# Mutating a nanobody against a DUF4303 protein from Vibrio rotiferianus

The starting design is a 112-residue nanobody that has no reliably predicted position on its target, a DUF4303 domain-containing protein from Vibrio rotiferianus. All structures and binding outcomes here are computed from modeled complexes rather than measured.

Target sequence: MNTVQLKDAIVKAIIDTVEYISKESYWDDVISFSLYSDEDYMSLALLFNTNAHYQDVKDDEYPLTYKFSPAEWFSETLYDDHFINNNEAFTSISEFLFKESSNCKDFALYKSFIEESCKLAILYCIENNIFRKPKNTIYLFMISDGYDEKEIIRINSCFNSECNNKLLAEWVGSEF

Starting nanobody: EVQLVESGGGLVQAGGSLRLSCVASGITIEDHAMAWYRQPPGNERDWVATIVNSFTSYADSVKGRFTVSRDNAKNTLYLQMNSLEPEDTATYYCWDYASPIWGQGTLVTVSS

Predicted starting complex, target first:
């Protein structure tokens, strides 16, 4: 599977997830999306947040963490929703990632392959209005651990408004 | 100006087949993610199928019976509907994600 093929598979999984959650009562309140992986790039999910959840959990000491850390988002509270909780839209992608990460000989090349595929998928979805959200919506690619400040800013600067890119850079600077 | 015009709807007996068409103007359909939705009488508009590049995705209720496709030379999106059931009775709409815009719809009635 090459970058274009993986990008197309991720776009399909995003569509499946968005079409599923667009029927839910919280849909109009969704304000952010993130493709989300781990430091070994062994899985992929689409996480999302609502304004109501953000307002409920935000913290004066760490005001930007709840905006830019997908681990803190509303989608992580949906334990009773089997489609979301079991990551059903991304099952085949995560099986592929697990196998390729486990067997790769050059992790840096593998990492770049996954990052580029995710970047292209998010951009395609934004350009084609797949998310059906306003221009100020936050879109991210994030991992659970192992941050590189310059790479986080570089990858994510392609997706967001100038205002949100400034906030992202501020968050990265305060956490590192 | 972007326009989407659906056609091919009609009355058909359960177990029958229909092919719906959506002719696009003002966009190049090859470059766009496109979808079919349907609205059963007195109900909300439901997602049916999406096509993007080489990939297709289907609602569970139509998987295996319906096929979305396109003819880029004719700038036309298709929905081939087989093994039709009375529950498939709806107005079918073509959707362009990027515009975004709906077509006017074409009515499909499946009689038992």
């Amino acid at each position: 599977m090459n970058t274009v093929q993986l990008k197309d598979a991720i776009v399909k999984a995003i569509i499946d997830t968005v079409e599923y959650i667009s029927k839910e009562s919280y849909w109009d309140d969704v304000i952010s999306f993130s493709l989300y992986s781990d430091e070994d790039y062994m899985s992929l999910a689409l996480l999302f947040n609502t304004n109501a959840h953000y307002q409920d959990v935000k913290d004066d000491e760490y005001p930007l963490t709840y905006k830019f850390s997908p681990a803190e988002w509303f989608s992580e509270t949906l334990y009773d929703d089997h489609f979301i909780n079991n990551n059903e839209a991304f099952t085949s992608i995560s099986e592929f990632l697990f196998k390729e990460s486990s067997n790769c000989k050059d992790f840096a090349l593998y990492k770049s392959f996954i990052e580029e595929s995710c970047k292209l998928a998010i951009l395609y979805c934004i350009e084609n209005n797949i998310f059906r959200k306003p221009k100020n919506t936050i879109y991210l690619f994030m991992i659970s651990d192992g941050y590189d400040e310059k790479e986080i800013i570089r990858i994510n600067s392609c997706f967001n408004s100038e205002c949100n890119n400034k906030l992202l850079a501020e968050w990265v600077g305060s956490e590192f | 100006e972007v326009q989407l015009v659906e056609s091919g709807g009609g009355l058909v007996q359960a177990g029958g087949s229909l092919r719906l068409s959506c002719v696009a103007s003002g966009i190049t359909i090859e470059d766009h993610a496109m979808a079919w939705y349907r609205q059963p009488p007195g109900n909300e508009r439901d997602w049916v199928a999406t096509i993007v590049n080489s990939f297709t995705s289907y609602a569970d209720s139509v998987k295996g019976r319906f096929t979305v496709s396109r003819d880029n030379a004719k700038n036309t999106l298709y929905l081939q509907m087989n093994s039709l059931e009375p529950e498939d009775t709806a107005t079918y709409y073509c959707w362009d994600y990027a515009s975004p815009i709906w077509g006017q719809g074409t009515l499909v009635t499946v009689s038992s």

Residues are numbered sequentially along each chain, without an antibody numbering scheme. Each step mutates the incumbent, the best nanobody so far, and is compared with it.

## Step 1: N53D, S54E, F55Y and P100L

Combining N53D, S54E and F55Y in CDR2 with P100L in CDR3 ranks worse. CDR2 gains two negative charges and a hydroxyl, while CDR3 loses a rigid proline. Neither design docks convincingly, so contacts cannot explain the decline, and the starting design stays.

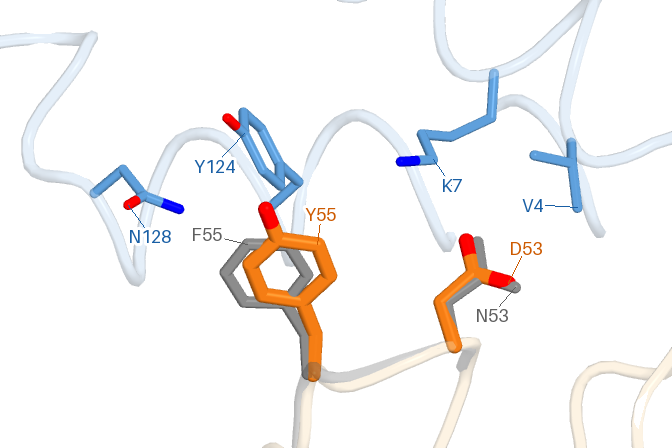
F55Y and N53D near target Val4, Lys7, Tyr124 and Asn128, with the old binder overlaid on the new pose (old side chains gray, new ones orange, target residues blue). Dashes in these pictures mark polar contacts in a single prediction; the text goes by what most predictions agree on, which may be fewer bonds.

## Step 2: E30S, H32R, S54A and F55V

With E30S and H32R in CDR1 and S54A and F55V in CDR2, the nanobody ranks far better. A defined pose emerges, in which Val55 rests against Asp8 and Lys12 on a target helix. Arg32 grazes target Tyr124, while Ser30 and Ala54 make no lasting contact.

Compact valine may fit against the helix more easily than phenylalanine, but this step cannot assign credit to any one mutation. All four carry forward.

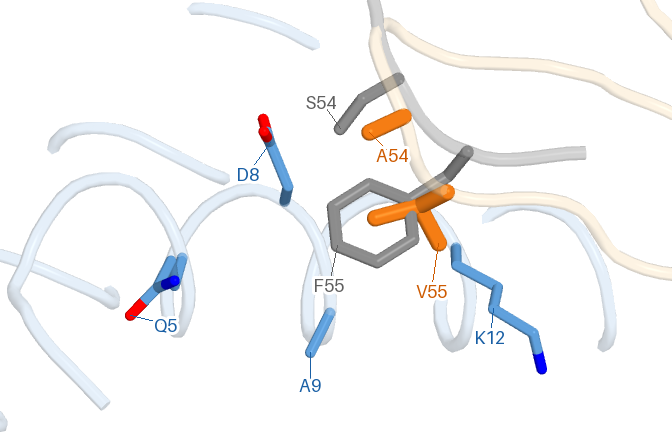
F55V and S54A beside target Gln5, Asp8, Ala9 and Lys12.

## Step 3: D31W and A54S

D31W in CDR1, together with the reversion A54S, ranks better. Asp31 made a backbone hydrogen bond to target Tyr124, whereas Trp31 only brushes target Asn128. Ser54 comes just within reach of target Asp8. Such light contacts leave the gain unexplained, but both mutations join the incumbent.

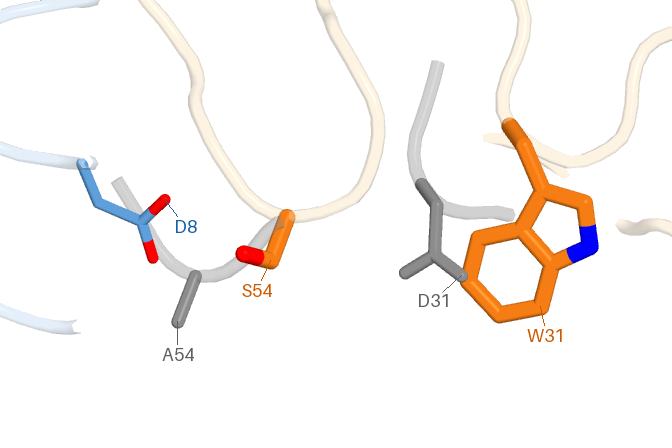
D31W and A54S, shown with target Asp8.

## Step 4: Y97R

On its own, Y97R in CDR3 ranks far worse. Tyr97 hydrogen-bonds to target Glu19, makes a backbone hydrogen bond with target Asn129, and lies against that residue and Arg132 in a target loop. With arginine, the pose becomes uncertain. Although arginine could in principle pair with the glutamate, it probably cannot reproduce the fit of tyrosine's ring and hydroxyl. Tyr97 stays.

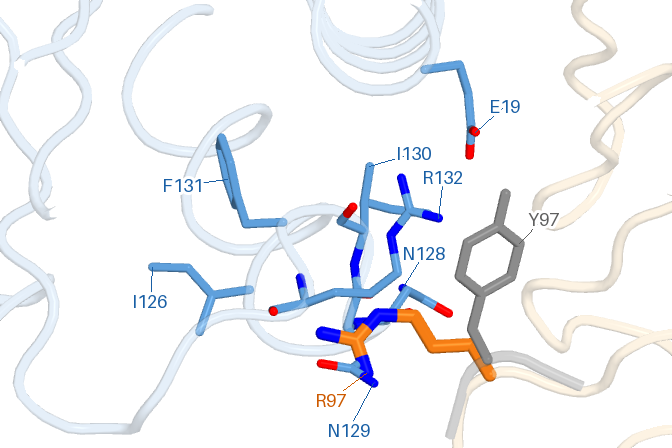
Y97R overlaid on the earlier pose, near target Glu19, Asn129, Ile130 and Arg132.

## Step 5: W31D, N53D, S54E and V55F

The set W31D, N53D, S54E and V55F ranks far worse and is dropped. In the incumbent, Trp31, Asn53 and Ser54 lightly touch target Asn128, Tyr124 and Asp8, respectively, and Val55 sits against the helix. The variant has no dependable placement. Glu54 may repel target Asp8, and Phe55 may be too bulky, but these effects cannot be separated.

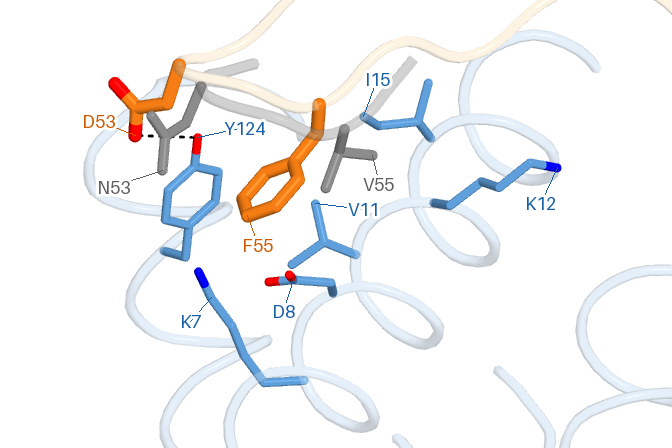
V55F and N53D with target Asp8, Val11, Lys12 and Tyr124.

## Step 6: A33S, N53D, S54E and A98N

A variant carrying A33S, N53D, S54E and A98N ranks far worse. Ala33 in CDR1 had nestled against target Asn128, and Ala98 in CDR3 had skimmed target Asn129. Now no clear pose remains. Larger, polar replacements may fit poorly there, though the acidic CDR2 pair could equally be responsible. The incumbent stands.

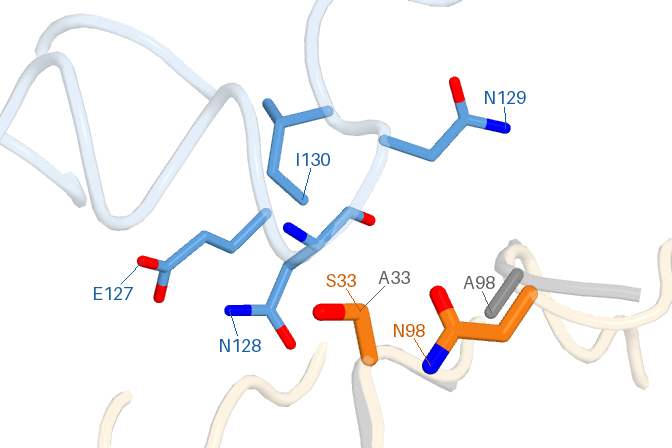
A33S and A98N superimposed on the earlier pose, beside target Glu127, Asn128, Asn129 and Ile130.

## Step 7: S30E, N53D, V55F and P100D

Together, S30E, N53D, V55F and P100D rank far worse, and none is kept. Ser30 and Pro100 had no persistent target contacts to lose, yet the model can no longer place the nanobody. Possible causes are the large ring replacing Val55 and the three negative charges brought toward a site with several acidic residues.

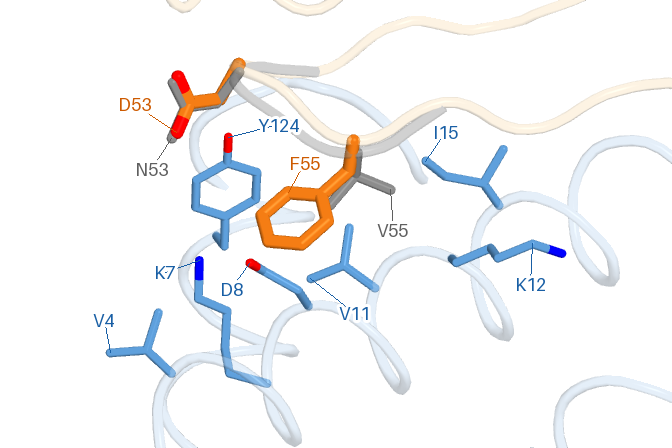
V55F and N53D laid onto the earlier pose, near target Asp8, Val11, Lys12 and Tyr124.

## Step 8: V55N

The single mutation V55N ranks far worse. Valine's contact with target Asp8 and Lys12 gives way to an unresolved pose. Asparagine is similar in size but polar, so bulk is unlikely to be the only constraint. Even charged residues have nonpolar carbons near the backbone, and these may favor a short, branched hydrophobic partner. Val55 remains.

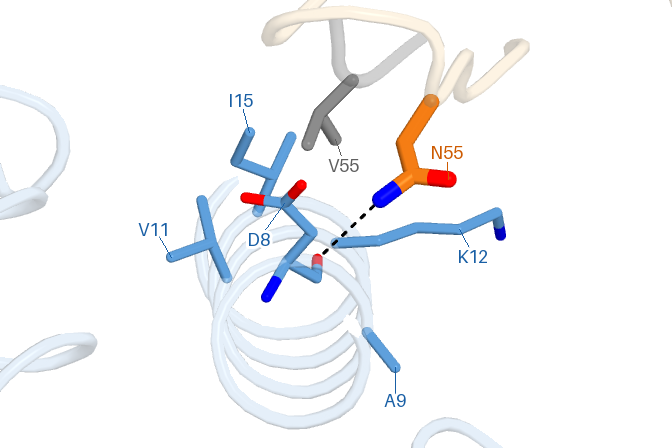
V55N beside target Asp8, Ala9, Val11, Lys12 and Ile15.

## Step 9: N53G

Removing a CDR2 side chain with N53G ranks better, giving a new incumbent. Position 53 only grazes target Tyr124 before and after, and the gains appear at its neighbors. Ser54 now hydrogen-bonds to target Asp8, Val55 also reaches target Val11, and Ser57 leans on target Lys12. Glycine's small size and backbone freedom plausibly let the loop settle against the helix.

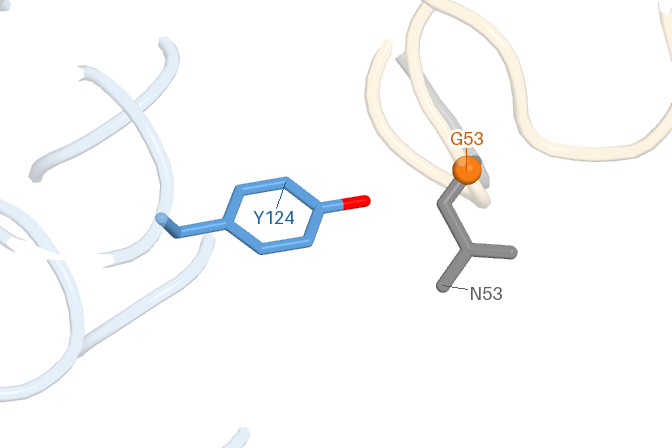
N53G next to target Tyr124.

## Step 10: G53L and S57G

Pairing G53L with S57G ranks far worse. Leu53 makes fuller contact with target Tyr124, but Gly57 gives up serine's packing against target Lys12 and its hydrogen bond to target Asp16.

The surrounding interface shifts too. Trp31 gains a backbone hydrogen bond to target Tyr124, and Val52 trades target Asn128 for Ile15. Trp47 and Val55 lose their packing against target Ile15 and Val11, respectively. The losses seem to outweigh the gains, although either mutation could be the cause. Both are discarded.

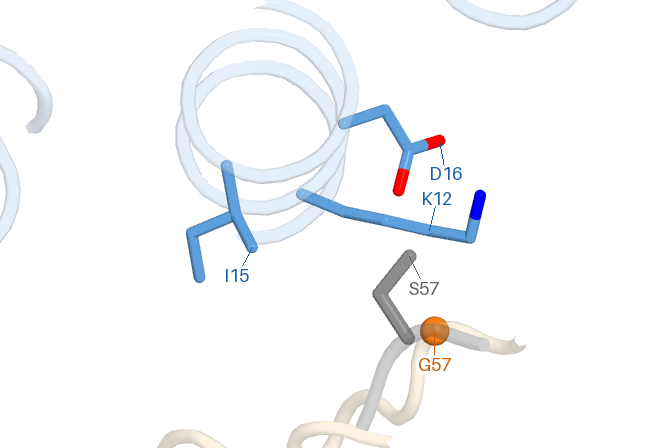
S57G with target Lys12, Ile15 and Asp16.

## Step 11: V55Y

With V55Y alone, the design ranks far worse. Valine fits among target Asp8, Val11 and Lys12, whereas the tyrosine variant finds no reliable pose. This supports the inference that an aromatic ring is too large here, and valine is retained.

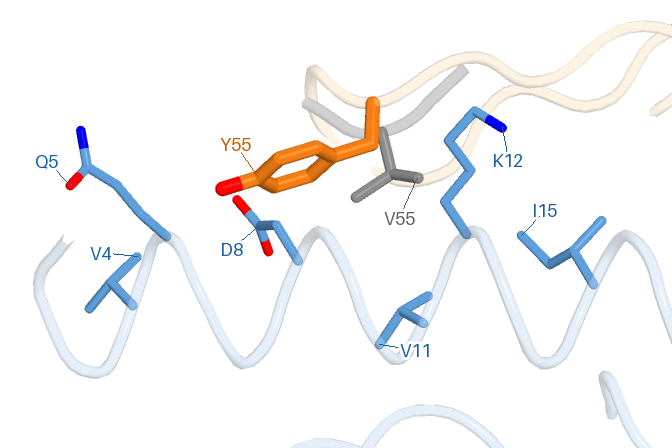
V55Y overlaid on the earlier pose, near target Asp8, Val11, Lys12 and Ile15.

## Step 12: W31K, V52L, S54R and Y97M

Introducing W31K, V52L, S54R and Y97M gives a variant that ranks far worse. Trp31 was peripheral, but Val52 lay against target Tyr124 and Asn128, Ser54 bonded to target Asp8, and Tyr97 spanned target Glu19, Asn129, Ile130 and Arg132. With the pose now uncertain, losing tyrosine is a plausible cause, though not an isolated one. The incumbent holds.

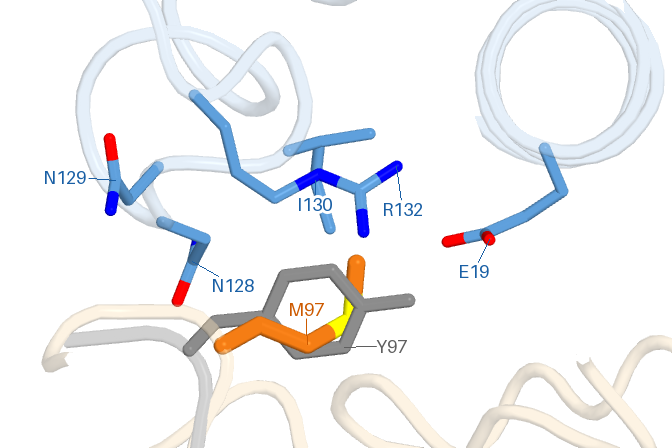
Y97M placed on the earlier pose, with target Glu19, Asn129, Ile130 and Arg132.

## Step 13: S54T

S54T ranks about the same, so serine stays. Threonine keeps a hydroxyl and adds a methyl group, but the hydrogen bond to target Asp8 fades to a glancing contact. That bond apparently contributes little.

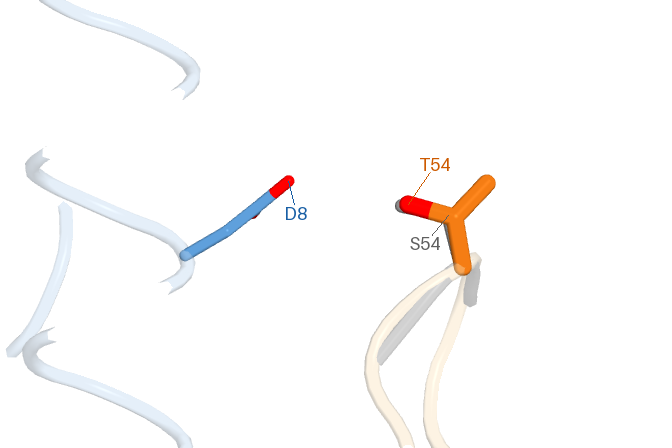
S54T beside target Asp8.

## Step 14: S54A

S54A also ranks roughly level with the incumbent, which is kept. Alanine has no hydroxyl to bond with target Asp8 and only brushes it. A hydrogen bond seen in a model can be dispensable, perhaps because water serves both partners equally well.

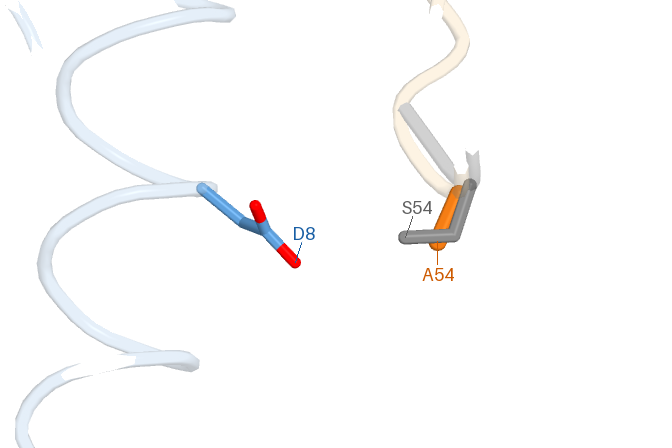
S54A beside target Asp8.

## Step 15: T50V and Y97W

The double mutation T50V and Y97W ranks far worse and is set aside. Thr50 had rested on target Ile15, and Tyr97 had linked target Glu19 to the loop. The variant has no settled position. Valine preserves threonine's shape without its hydroxyl, while tryptophan is larger than tyrosine and also lacks a hydroxyl. Either change could spoil the fit.

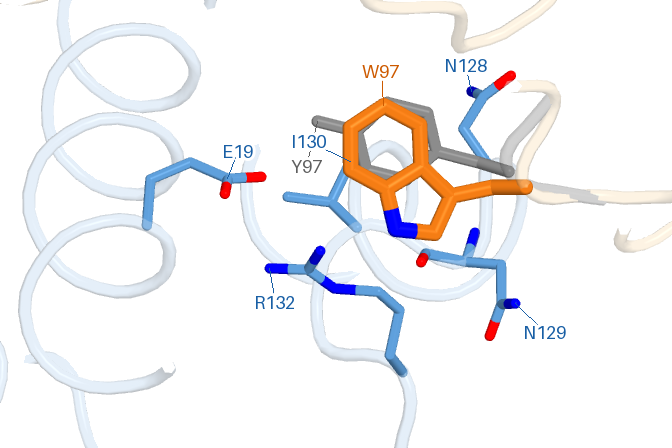
Y97W superimposed on the earlier pose, near target Glu19, Asn129, Ile130 and Arg132.

## Step 16: Y97I

By itself, Y97I ranks far worse. Tyrosine's contacts with target Glu19 and the loop disappear, and the nanobody adopts another pose, with Ile97 against target Asp38 and Met42. Hydrophobicity alone seems insufficient to hold the earlier site, and the incumbent is unchanged.

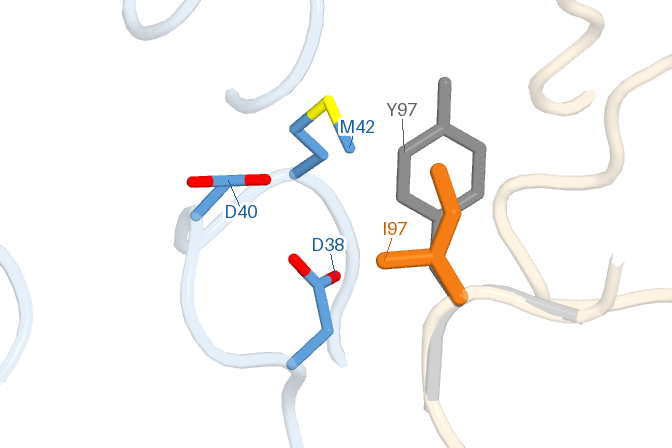
Y97I with the old binder overlaid on the new pose, near target Asp38, Asp40 and Met42.

## Step 17: V55L and Y97H

Made together, V55L and Y97H rank far worse, and neither is adopted. The incumbent's contacts with both helix and loop give way to an undefined pose. Leucine may be too long for the space beside target Val11, and histidine too short to reach target Glu19, but neither is tested alone.

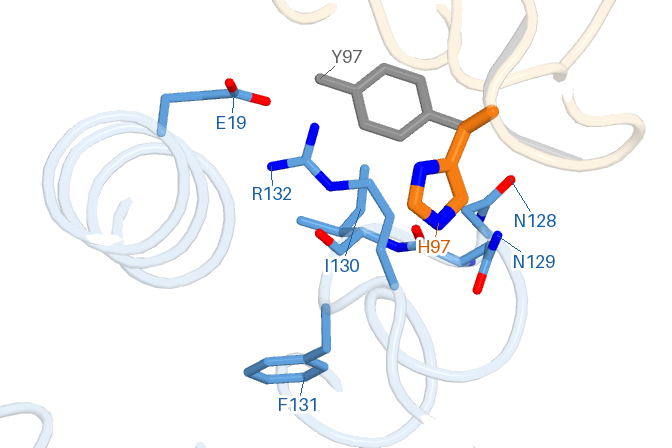
Y97H laid onto the earlier pose, with target Glu19, Asn129, Ile130 and Arg132.

## The resulting design

The best design comes from step 9. It carries E30S, D31W, H32R, N53G and F55V, ranks far better than the start, and has a confidently predicted interface.

Final nanobody: EVQLVESGGGLVQAGGSLRLSCVASGITISWRAMAWYRQPPGNERDWVATIVGSVTSYADSVKGRFTVSRDNAKNTLYLQMNSLEPEDTATYYCWDYASPIWGQGTLVTVSS

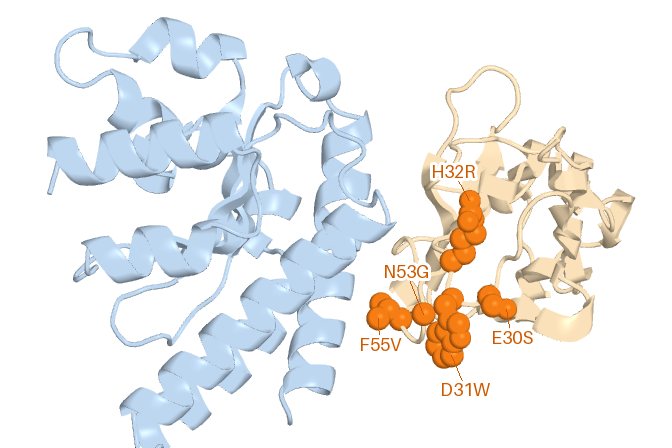
The final complex, with the target pale blue, the nanobody pale orange and side chains that differ from the start as orange spheres.

## What this target wants from a binder

The predictions favor two anchors. Tyr97 supplies a ring and hydrogen bonds between target Glu19 and the loop containing Asn129, Ile130 and Arg132. Val55 supplies a compact hydrophobic group against target Asp8, Val11 and Lys12. Nearby, glycine is favored at nanobody position 53, while position 54 accepts serine, threonine or alanine.

Supporting contacts are modeled but not individually tested. Ser57 offers a small polar side chain to target Asp16, Ala33 and Val52 meet target Asn128, and Trp47 and Thr50 cover target Ile15. In the framework, Tyr37 hydrogen-bonds to target Glu19 and Arg132, and Lys63 forms a salt bridge with target Glu88. Like charges remain close between Asp60 and target Glu88, and between Lys63 and target Lys12.

The predictions disfavor replacing Tyr97 or putting an aromatic residue or asparagine at position 55. On weaker evidence, drawn only from combined mutations, they also disfavor acidic residues at positions 53 and 54, and leucine at 53 paired with glycine at 57.